Designing a minibinder against a DUF2591 domain-containing protein

A phenylalanine projects from a helix of the target, a DUF2591 domain-containing protein, with a methionine and a histidine beside it and charged side chains nearby. The 89-residue starting binder lays its fourth helix across this patch. Structures and binding outcomes here are all predictions from a modelled interface, and none is measured.

Target sequence: MTKIKTSELTGKALDWAVAVALGHEVKVRGWQDITDTLDPVEDAEMIAFHRERKTVRVSARQLPGSGMWPNPKYSTDWAQGGPIIEREEIGFFQKKDEGYCQAAKPGAEFVRRGPTPLIAAMRCFVASKLGDEVDVPEELL

Starting binder: SEEIEKKFDEMLENKSIAELTEILEALYIKLEANPGVKPSKNTEIQIKVLIKLLQEKIASKADGNLSDDKQEDIYFLIADVKELVKEAQ

Every substitution is in the binder. Each mutant is built on and compared with the template, the best design so far.

1. Problem: Does Y75M/I78E/D80S improve predicted recognition of the target? Solution: No, it worsens greatly. In the template, Tyr75 packs on target Met46 and Phe49, Ile78 touches target Met46, and Asp80 pairs with target Arg29 and Arg57. The mutant cannot be placed reliably, plausibly because it disturbs hydrophobic packing and charge pairing together.

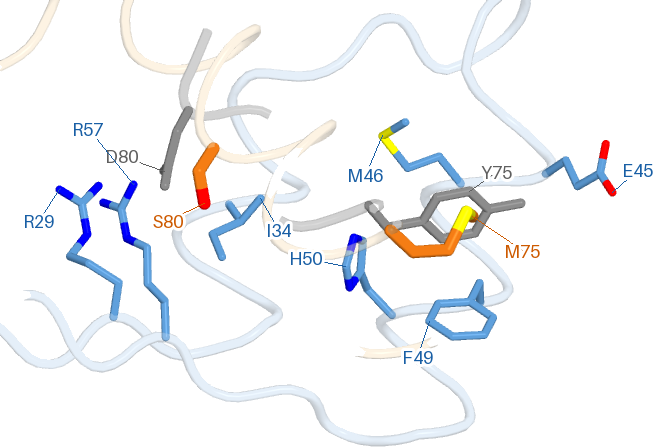
Y75M and D80S near target Met46, Phe49, Arg29 and Arg57, with old side chains gray, new ones orange and target residues blue. These views use one predicted model apiece and draw its polar contacts as dashes; the discussion ignores those that don't recur across predictions.

2. Problem: Is predicted binding gained or reduced with Q71N/D80Y? Solution: Reduced. Asn71 keeps the contact with target Phe49, but Tyr80 trades the salt bridges of Asp80 for packing on target Arg29 and Pro70. A neutral ring probably suits these arginines less well than a carboxylate.

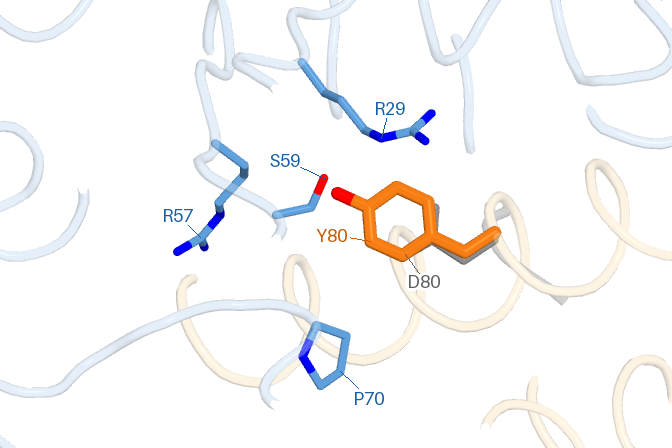
D80Y with target Arg29, Arg57 and Pro70.

3. Problem: Is the E44L/Q55H version predicted to be a better binder than the template? Solution: Yes, and it becomes the template. Position 44 has no lasting target contact either way. His55 keeps the hydrogen bond from Gln55 to target Asp43 and adds packing on target Met46, while binder Lys82 gains a salt bridge to target Glu42. The ring may help by combining polar and nonpolar contact, though it is not tested alone.

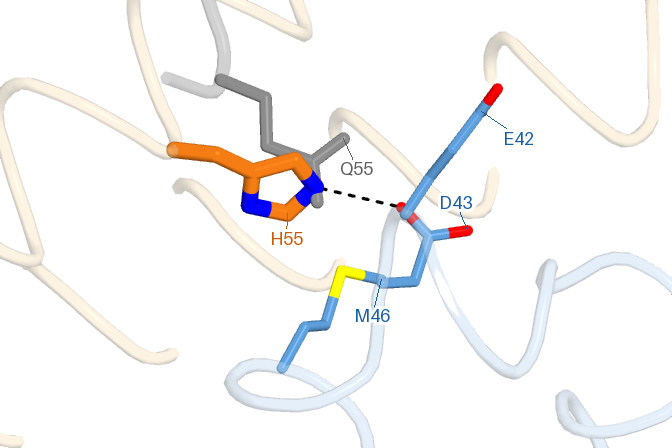
Q55H with target Glu42, Asp43 and Met46, the old binder laid onto the new pose.

4. Problem: True or false: A79V/K82T would outperform the template in modelled binding. Solution: False, it falls far short. Ala79 only grazes the target, whereas Val79 packs on target Asp33 and Ile34. Thr82 touches target Thr37 but cannot replace the salt bridges from Lys82 to target Glu42 and Asp43. The binder shifts, perhaps for want of that charged anchor.

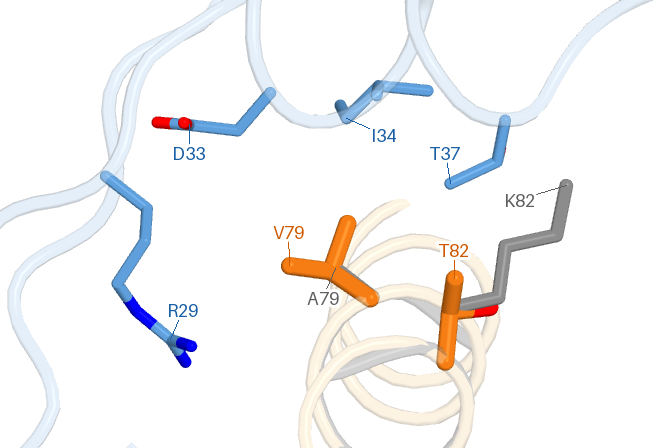
A79V and K82T with target Asp33, Ile34 and Thr37, the old binder laid onto the new pose.

5. Problem: Does Y75A/K86R confer better predicted recognition? Solution: No, recognition worsens. Ala75 touches target Met46 and His50 but lacks the contact Tyr75 makes with target Phe49. Arg86 adds a hydrogen bond to the backbone of target Thr37, which apparently does not make up for the missing ring.

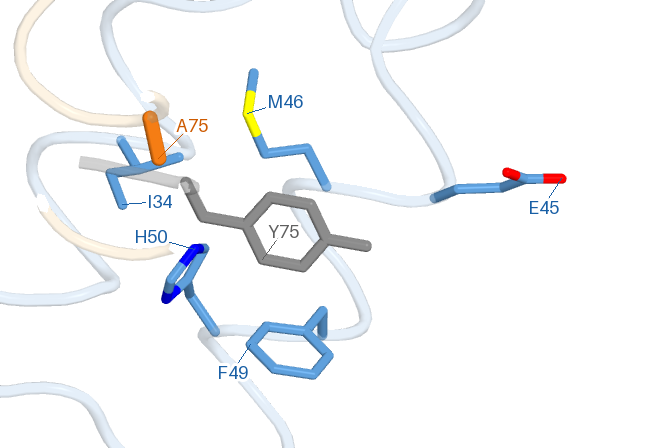
Y75A with target Met46, Phe49 and His50.

6. Problem: Does modelled binding rise or fall with I51A/K82Q? Solution: It falls. Ala51 gives up only a glancing contact with target Asp43. Gln82 rests on target Thr37 instead of pairing with target Glu42 and Asp43, and the pose moves. A long polar side chain seems insufficient here without the positive charge.

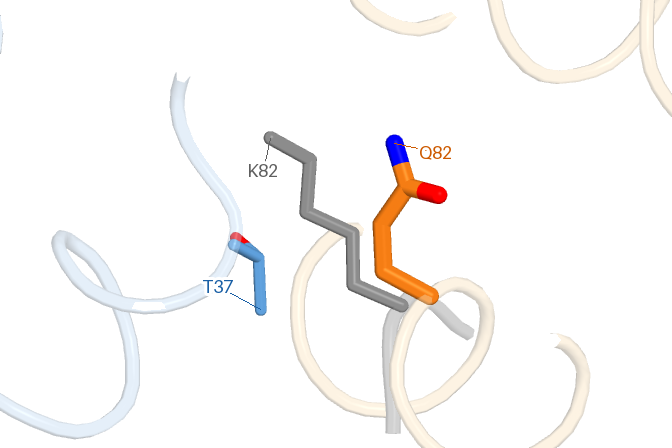
K82Q with target Thr37, the old binder laid onto the new pose.

7. Problem: Is the I51P/A59S/Y75F version expected to bind better than the template? Solution: No, it is the poorer binder. Phe75 preserves the packing on target Met46 and Phe49, while positions 51 and 59 lose only faint contacts. Proline may distort the third helix, which would fit binder His55 losing its hydrogen bond to target Asp43.

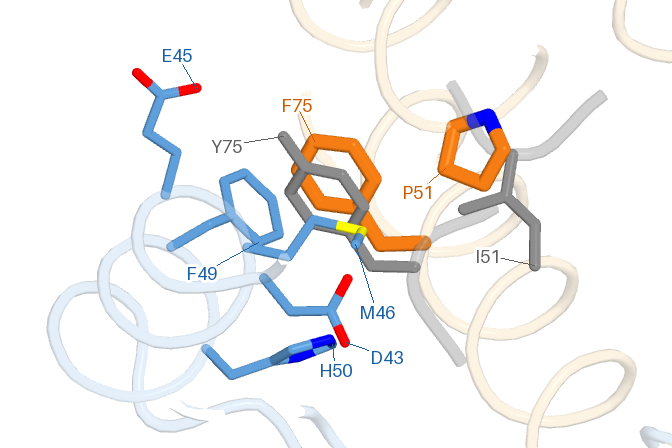
Y75F and I51P with target Asp43, Met46 and Phe49.

8. Problem: True or false: E72D/F76I/E83Y is predicted to outperform the template. Solution: False, it underperforms by a wide margin. Asp72 exchanges a salt bridge with target Lys12 for one with target Arg53, and Tyr83 leaves target Arg29 for Thr37. Ile76 no longer reaches target His50 and Val56, so it may fill this hollow less well than Phe76.

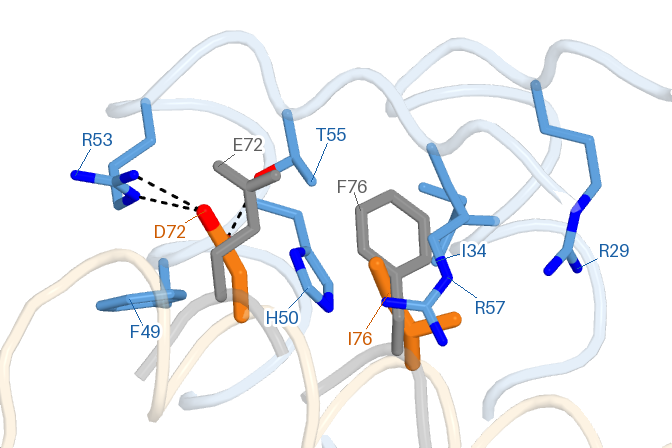
F76I and E72D with target Ile34, His50, Arg53, Thr55 and Arg57.

9. Problem: Does T21V/K41P/S60T improve modelled recognition? Solution: Yes, and this mutant is the new template. None of these positions holds a steady target contact before or after. Binder Glu25 picks up target Met68 as binder Glu32 lets it go, but the contacts do not explain the gain.

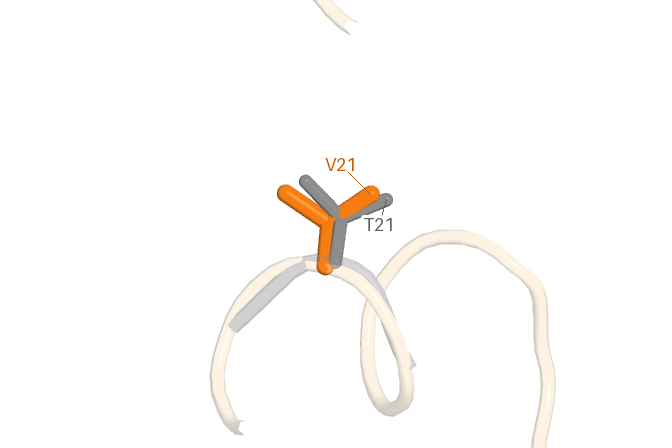
T21V, with no target residue near enough to draw, the old binder laid onto the new pose.

10. Problem: Is predicted binding gained or reduced with E25Q/D73I/E83K? Solution: Reduced. Gln25 still touches target Met68, and Lys83 packs on target Thr37. Ile73 lies against target Arg57 where Asp73 forms a salt bridge, and binder Glu72 loses its bridge to that arginine too. Poorer charge pairing is a likely cause.

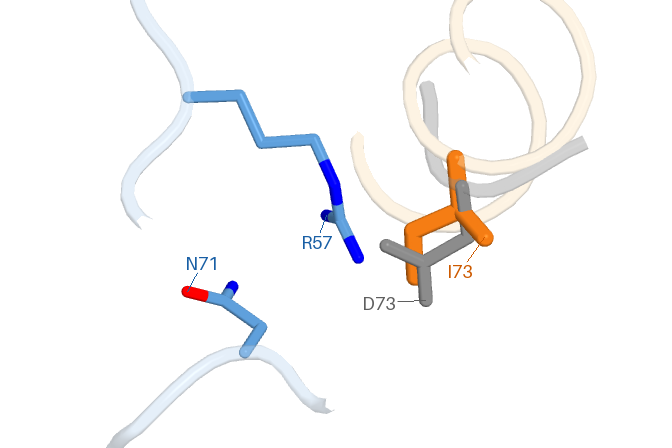
D73I with target Arg57 and Asn71.

11. Problem: Is the Y75F/K82N version a better binder in the model? Solution: No, it is far poorer. Phe75 keeps target Phe49 and His50 but leaves Met46 for Ile34 and Arg53. Asn82 hydrogen-bonds to target Thr37 in place of the salt bridges to target Glu42 and Asp43. The lost charge is again suspect, though the missing hydroxyl may contribute.

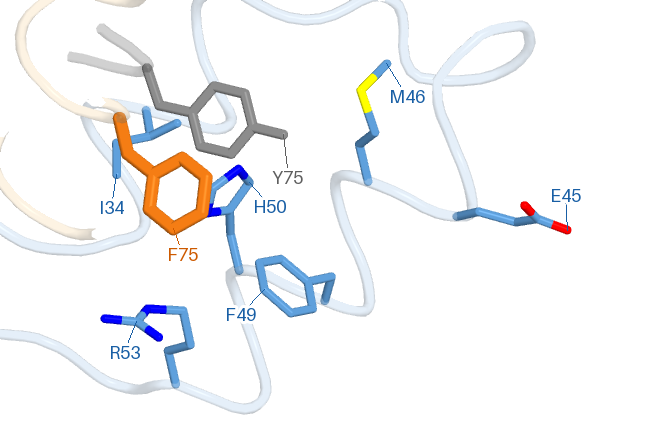
Y75F with target Ile34, Met46, Phe49, His50 and Arg53.

12. Problem: True or false: E32Y/Y75F/F76S would beat the template in predicted binding. Solution: False, it does much worse. Tyr32 replaces a salt bridge to target Arg61 with packing, and Phe75 stays on target Met46 and Phe49. Ser76 touches only target Arg57, whereas Phe76 also reaches target Arg29, His50 and Thr55. So small a residue probably leaves a gap.

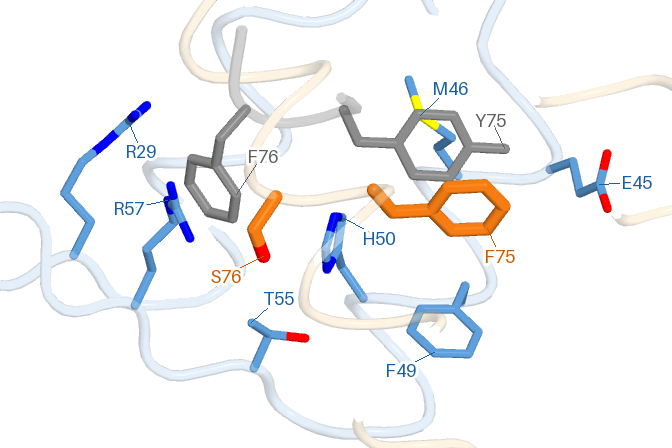
F76S and Y75F with target Met46, Phe49, His50, Thr55 and Arg57.

13. Problem: Does Y28K/Q71K confer improved predicted recognition? Solution: No, it is about the same, and the template stays. Lys28 gives up the packing of Tyr28 on target Gly67 and Met68 and its hydrogen bond to target Trp69. Lys71 keeps touching target Phe49. The pose shifts and binder Asp80 regains target Arg57, so the loop contacts of Tyr28 appear replaceable.

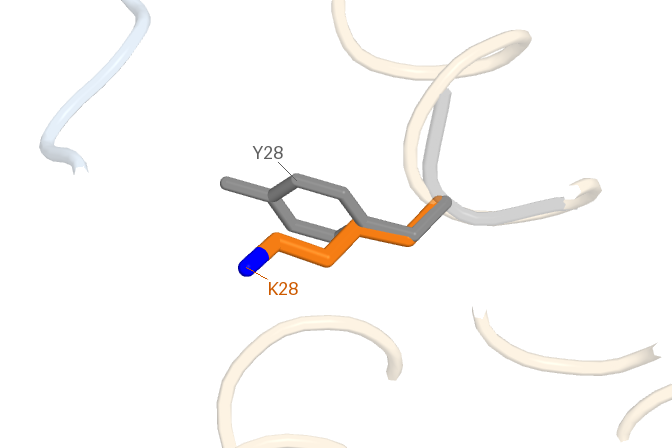
Y28K, with no target residue near enough to draw, the old binder laid onto the new pose.

14. Problem: Is modelled binding gained or reduced with Y28R/F76L? Solution: Reduced. Arg28 makes no lasting contact, and Leu76 keeps target His50 and Arg57 but trades Arg29 and Thr55 for Ile34. Since the previous mutant tolerates losing Tyr28, the missing phenyl ring is the likelier cause.

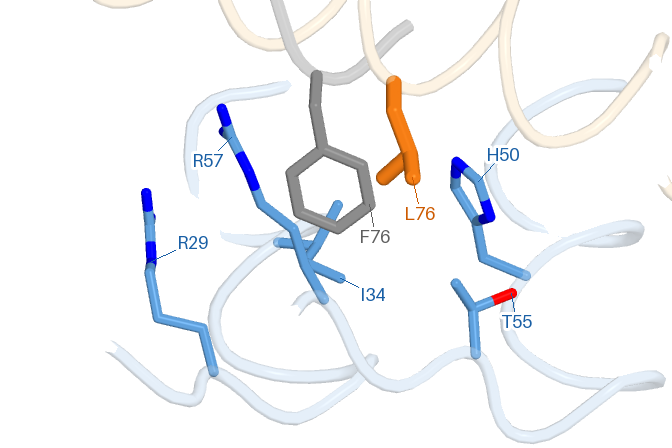
F76L with target Arg29, Ile34, His50, Thr55 and Arg57.

15. Problem: Is the K82D/E83I version predicted to be the better binder? Solution: No, it is much poorer. Ile83 packs on target Thr37, which Glu83 merely brushes. Asp82 loses the salt bridges of Lys82 and puts a negative charge beside target Asp43, probably turning attraction into repulsion.

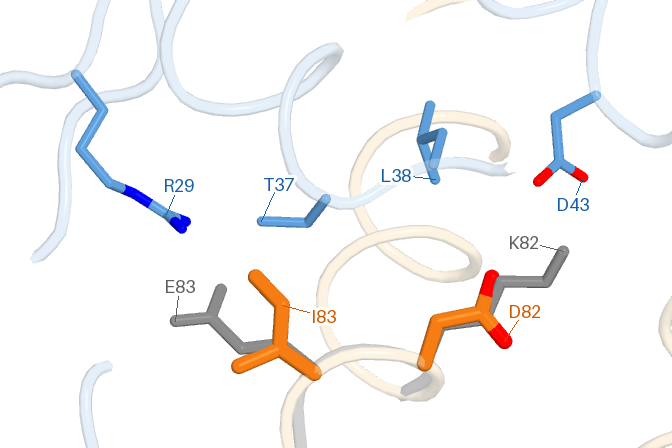
K82D and E83I with target Thr37 and Asp43, the old binder laid onto the new pose.

16. Problem: True or false: E72Q/Y75P/D80S would outperform the template in the model. Solution: False, it falls far behind. No dependable bound structure emerges. The substitutions remove the acids that pair with target Arg57 and Arg29, along with the ring on target Met46 and Phe49. Proline may also kink the main binding helix.

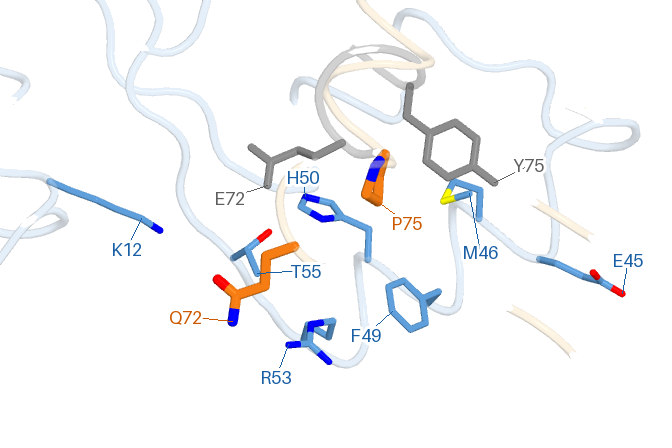
Y75P and E72Q with target Met46, Phe49, His50 and Thr55.

17. Problem: Does Y28D/D69E/F76L improve predicted recognition? Solution: No, it worsens. Asp28 loses touch with the target loop, and Glu69 lacks the salt bridge from Asp69 to target Lys73. Leu76 covers much of the same surface as Phe76, yet binder Glu72 and Asp73 lose their bridges to target Arg57. Leucine may be an imperfect stand-in, though its effect is not isolated.

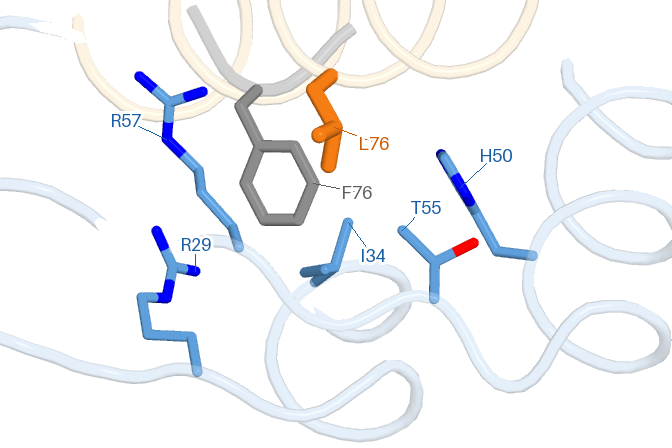
F76L with target Ile34, His50, Thr55 and Arg57.

18. Problem: Is expected binding gained or reduced with D69P/E72R/D80T? Solution: Sharply reduced. The model finds no convincing placement. The acids removed pair with target Lys73, Arg57 and Arg29, respectively, and Arg72 would probably be repelled by this basic surface.

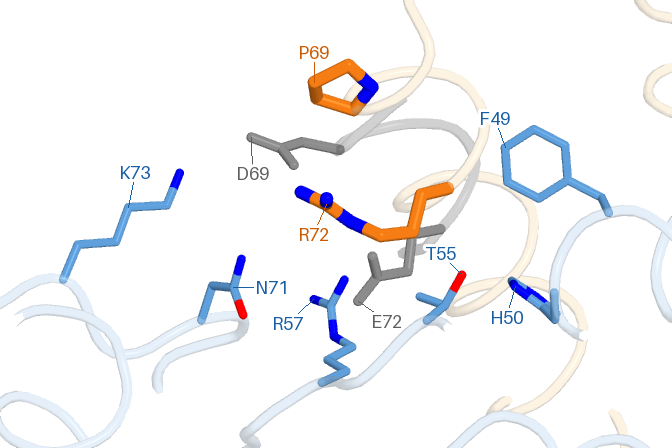
E72R and D69P with target Phe49, Arg57 and Lys73.

19. Problem: Is the E13K/A79Y version predicted to bind better than the template? Solution: Yes, and it becomes the template. Position 13 has no steady target contact. Ala79 skims target Thr37 and Leu38, whereas Tyr79 packs on target Ile34, and binder Lys86 gains a hydrogen bond to the backbone of target Thr37. The ring may fill spare room, but Val79 also reaches Ile34 in a losing mutant, so that contact alone is no guarantee.

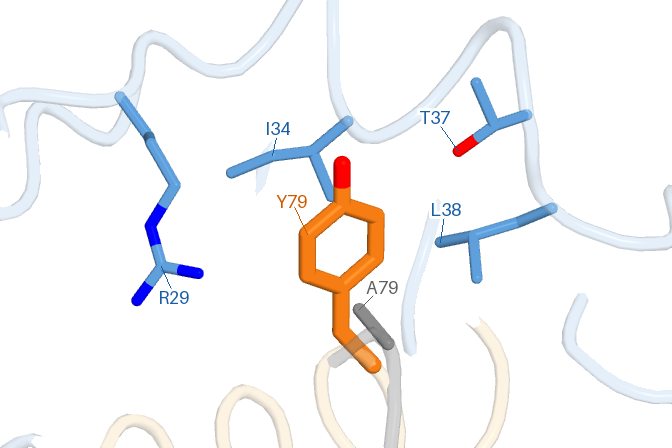
A79Y with target Ile34, Thr37 and Leu38.

The best design carries E44L/Q55H, T21V/K41P/S60T and E13K/A79Y. It is predicted to bind far better than the starting binder, with a confidently modelled interface.

Final binder: SEEIEKKFDEMLKNKSIAELVEILEALYIKLEANPGVKPSPNTLIQIKVLIKLLHEKIATKADGNLSDDKQEDIYFLIYDVKELVKEAQ

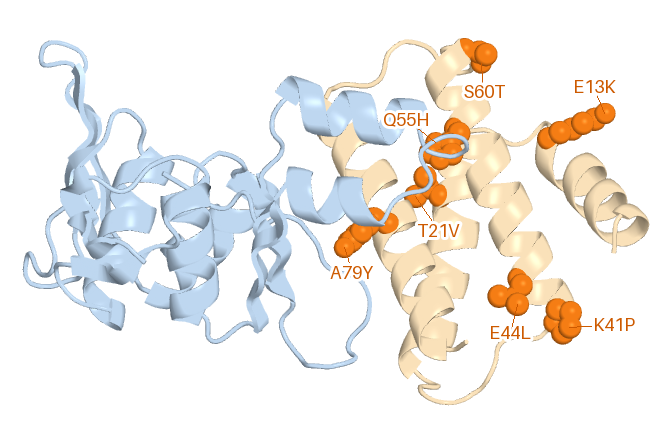
The final complex, with the target pale blue, the binder pale orange and side chains that differ from the start as orange spheres.

Because substitutions come in groups, the role of any single position is an inference. The predictions favor an aromatic core on the binder's fourth helix: Tyr75 on target Met46 and Phe49, Phe76 among target Ile34, His50, Thr55 and Arg57, and possibly Tyr79 on target Ile34. Around it they favor matched charges, with binder Glu72 and Asp73 facing target Arg57, Asp80 facing target Arg29, and Lys82 facing target Glu42 and Asp43. Binder His55 suits target Asp43 and Met46, while binder positions 28 and 71 appear more forgiving. The predictions disfavor smaller or nonaromatic residues at 75 and 76, losing the acids opposite the target's arginines, neutralizing or reversing Lys82, and placing proline within the contacting stretches of helix.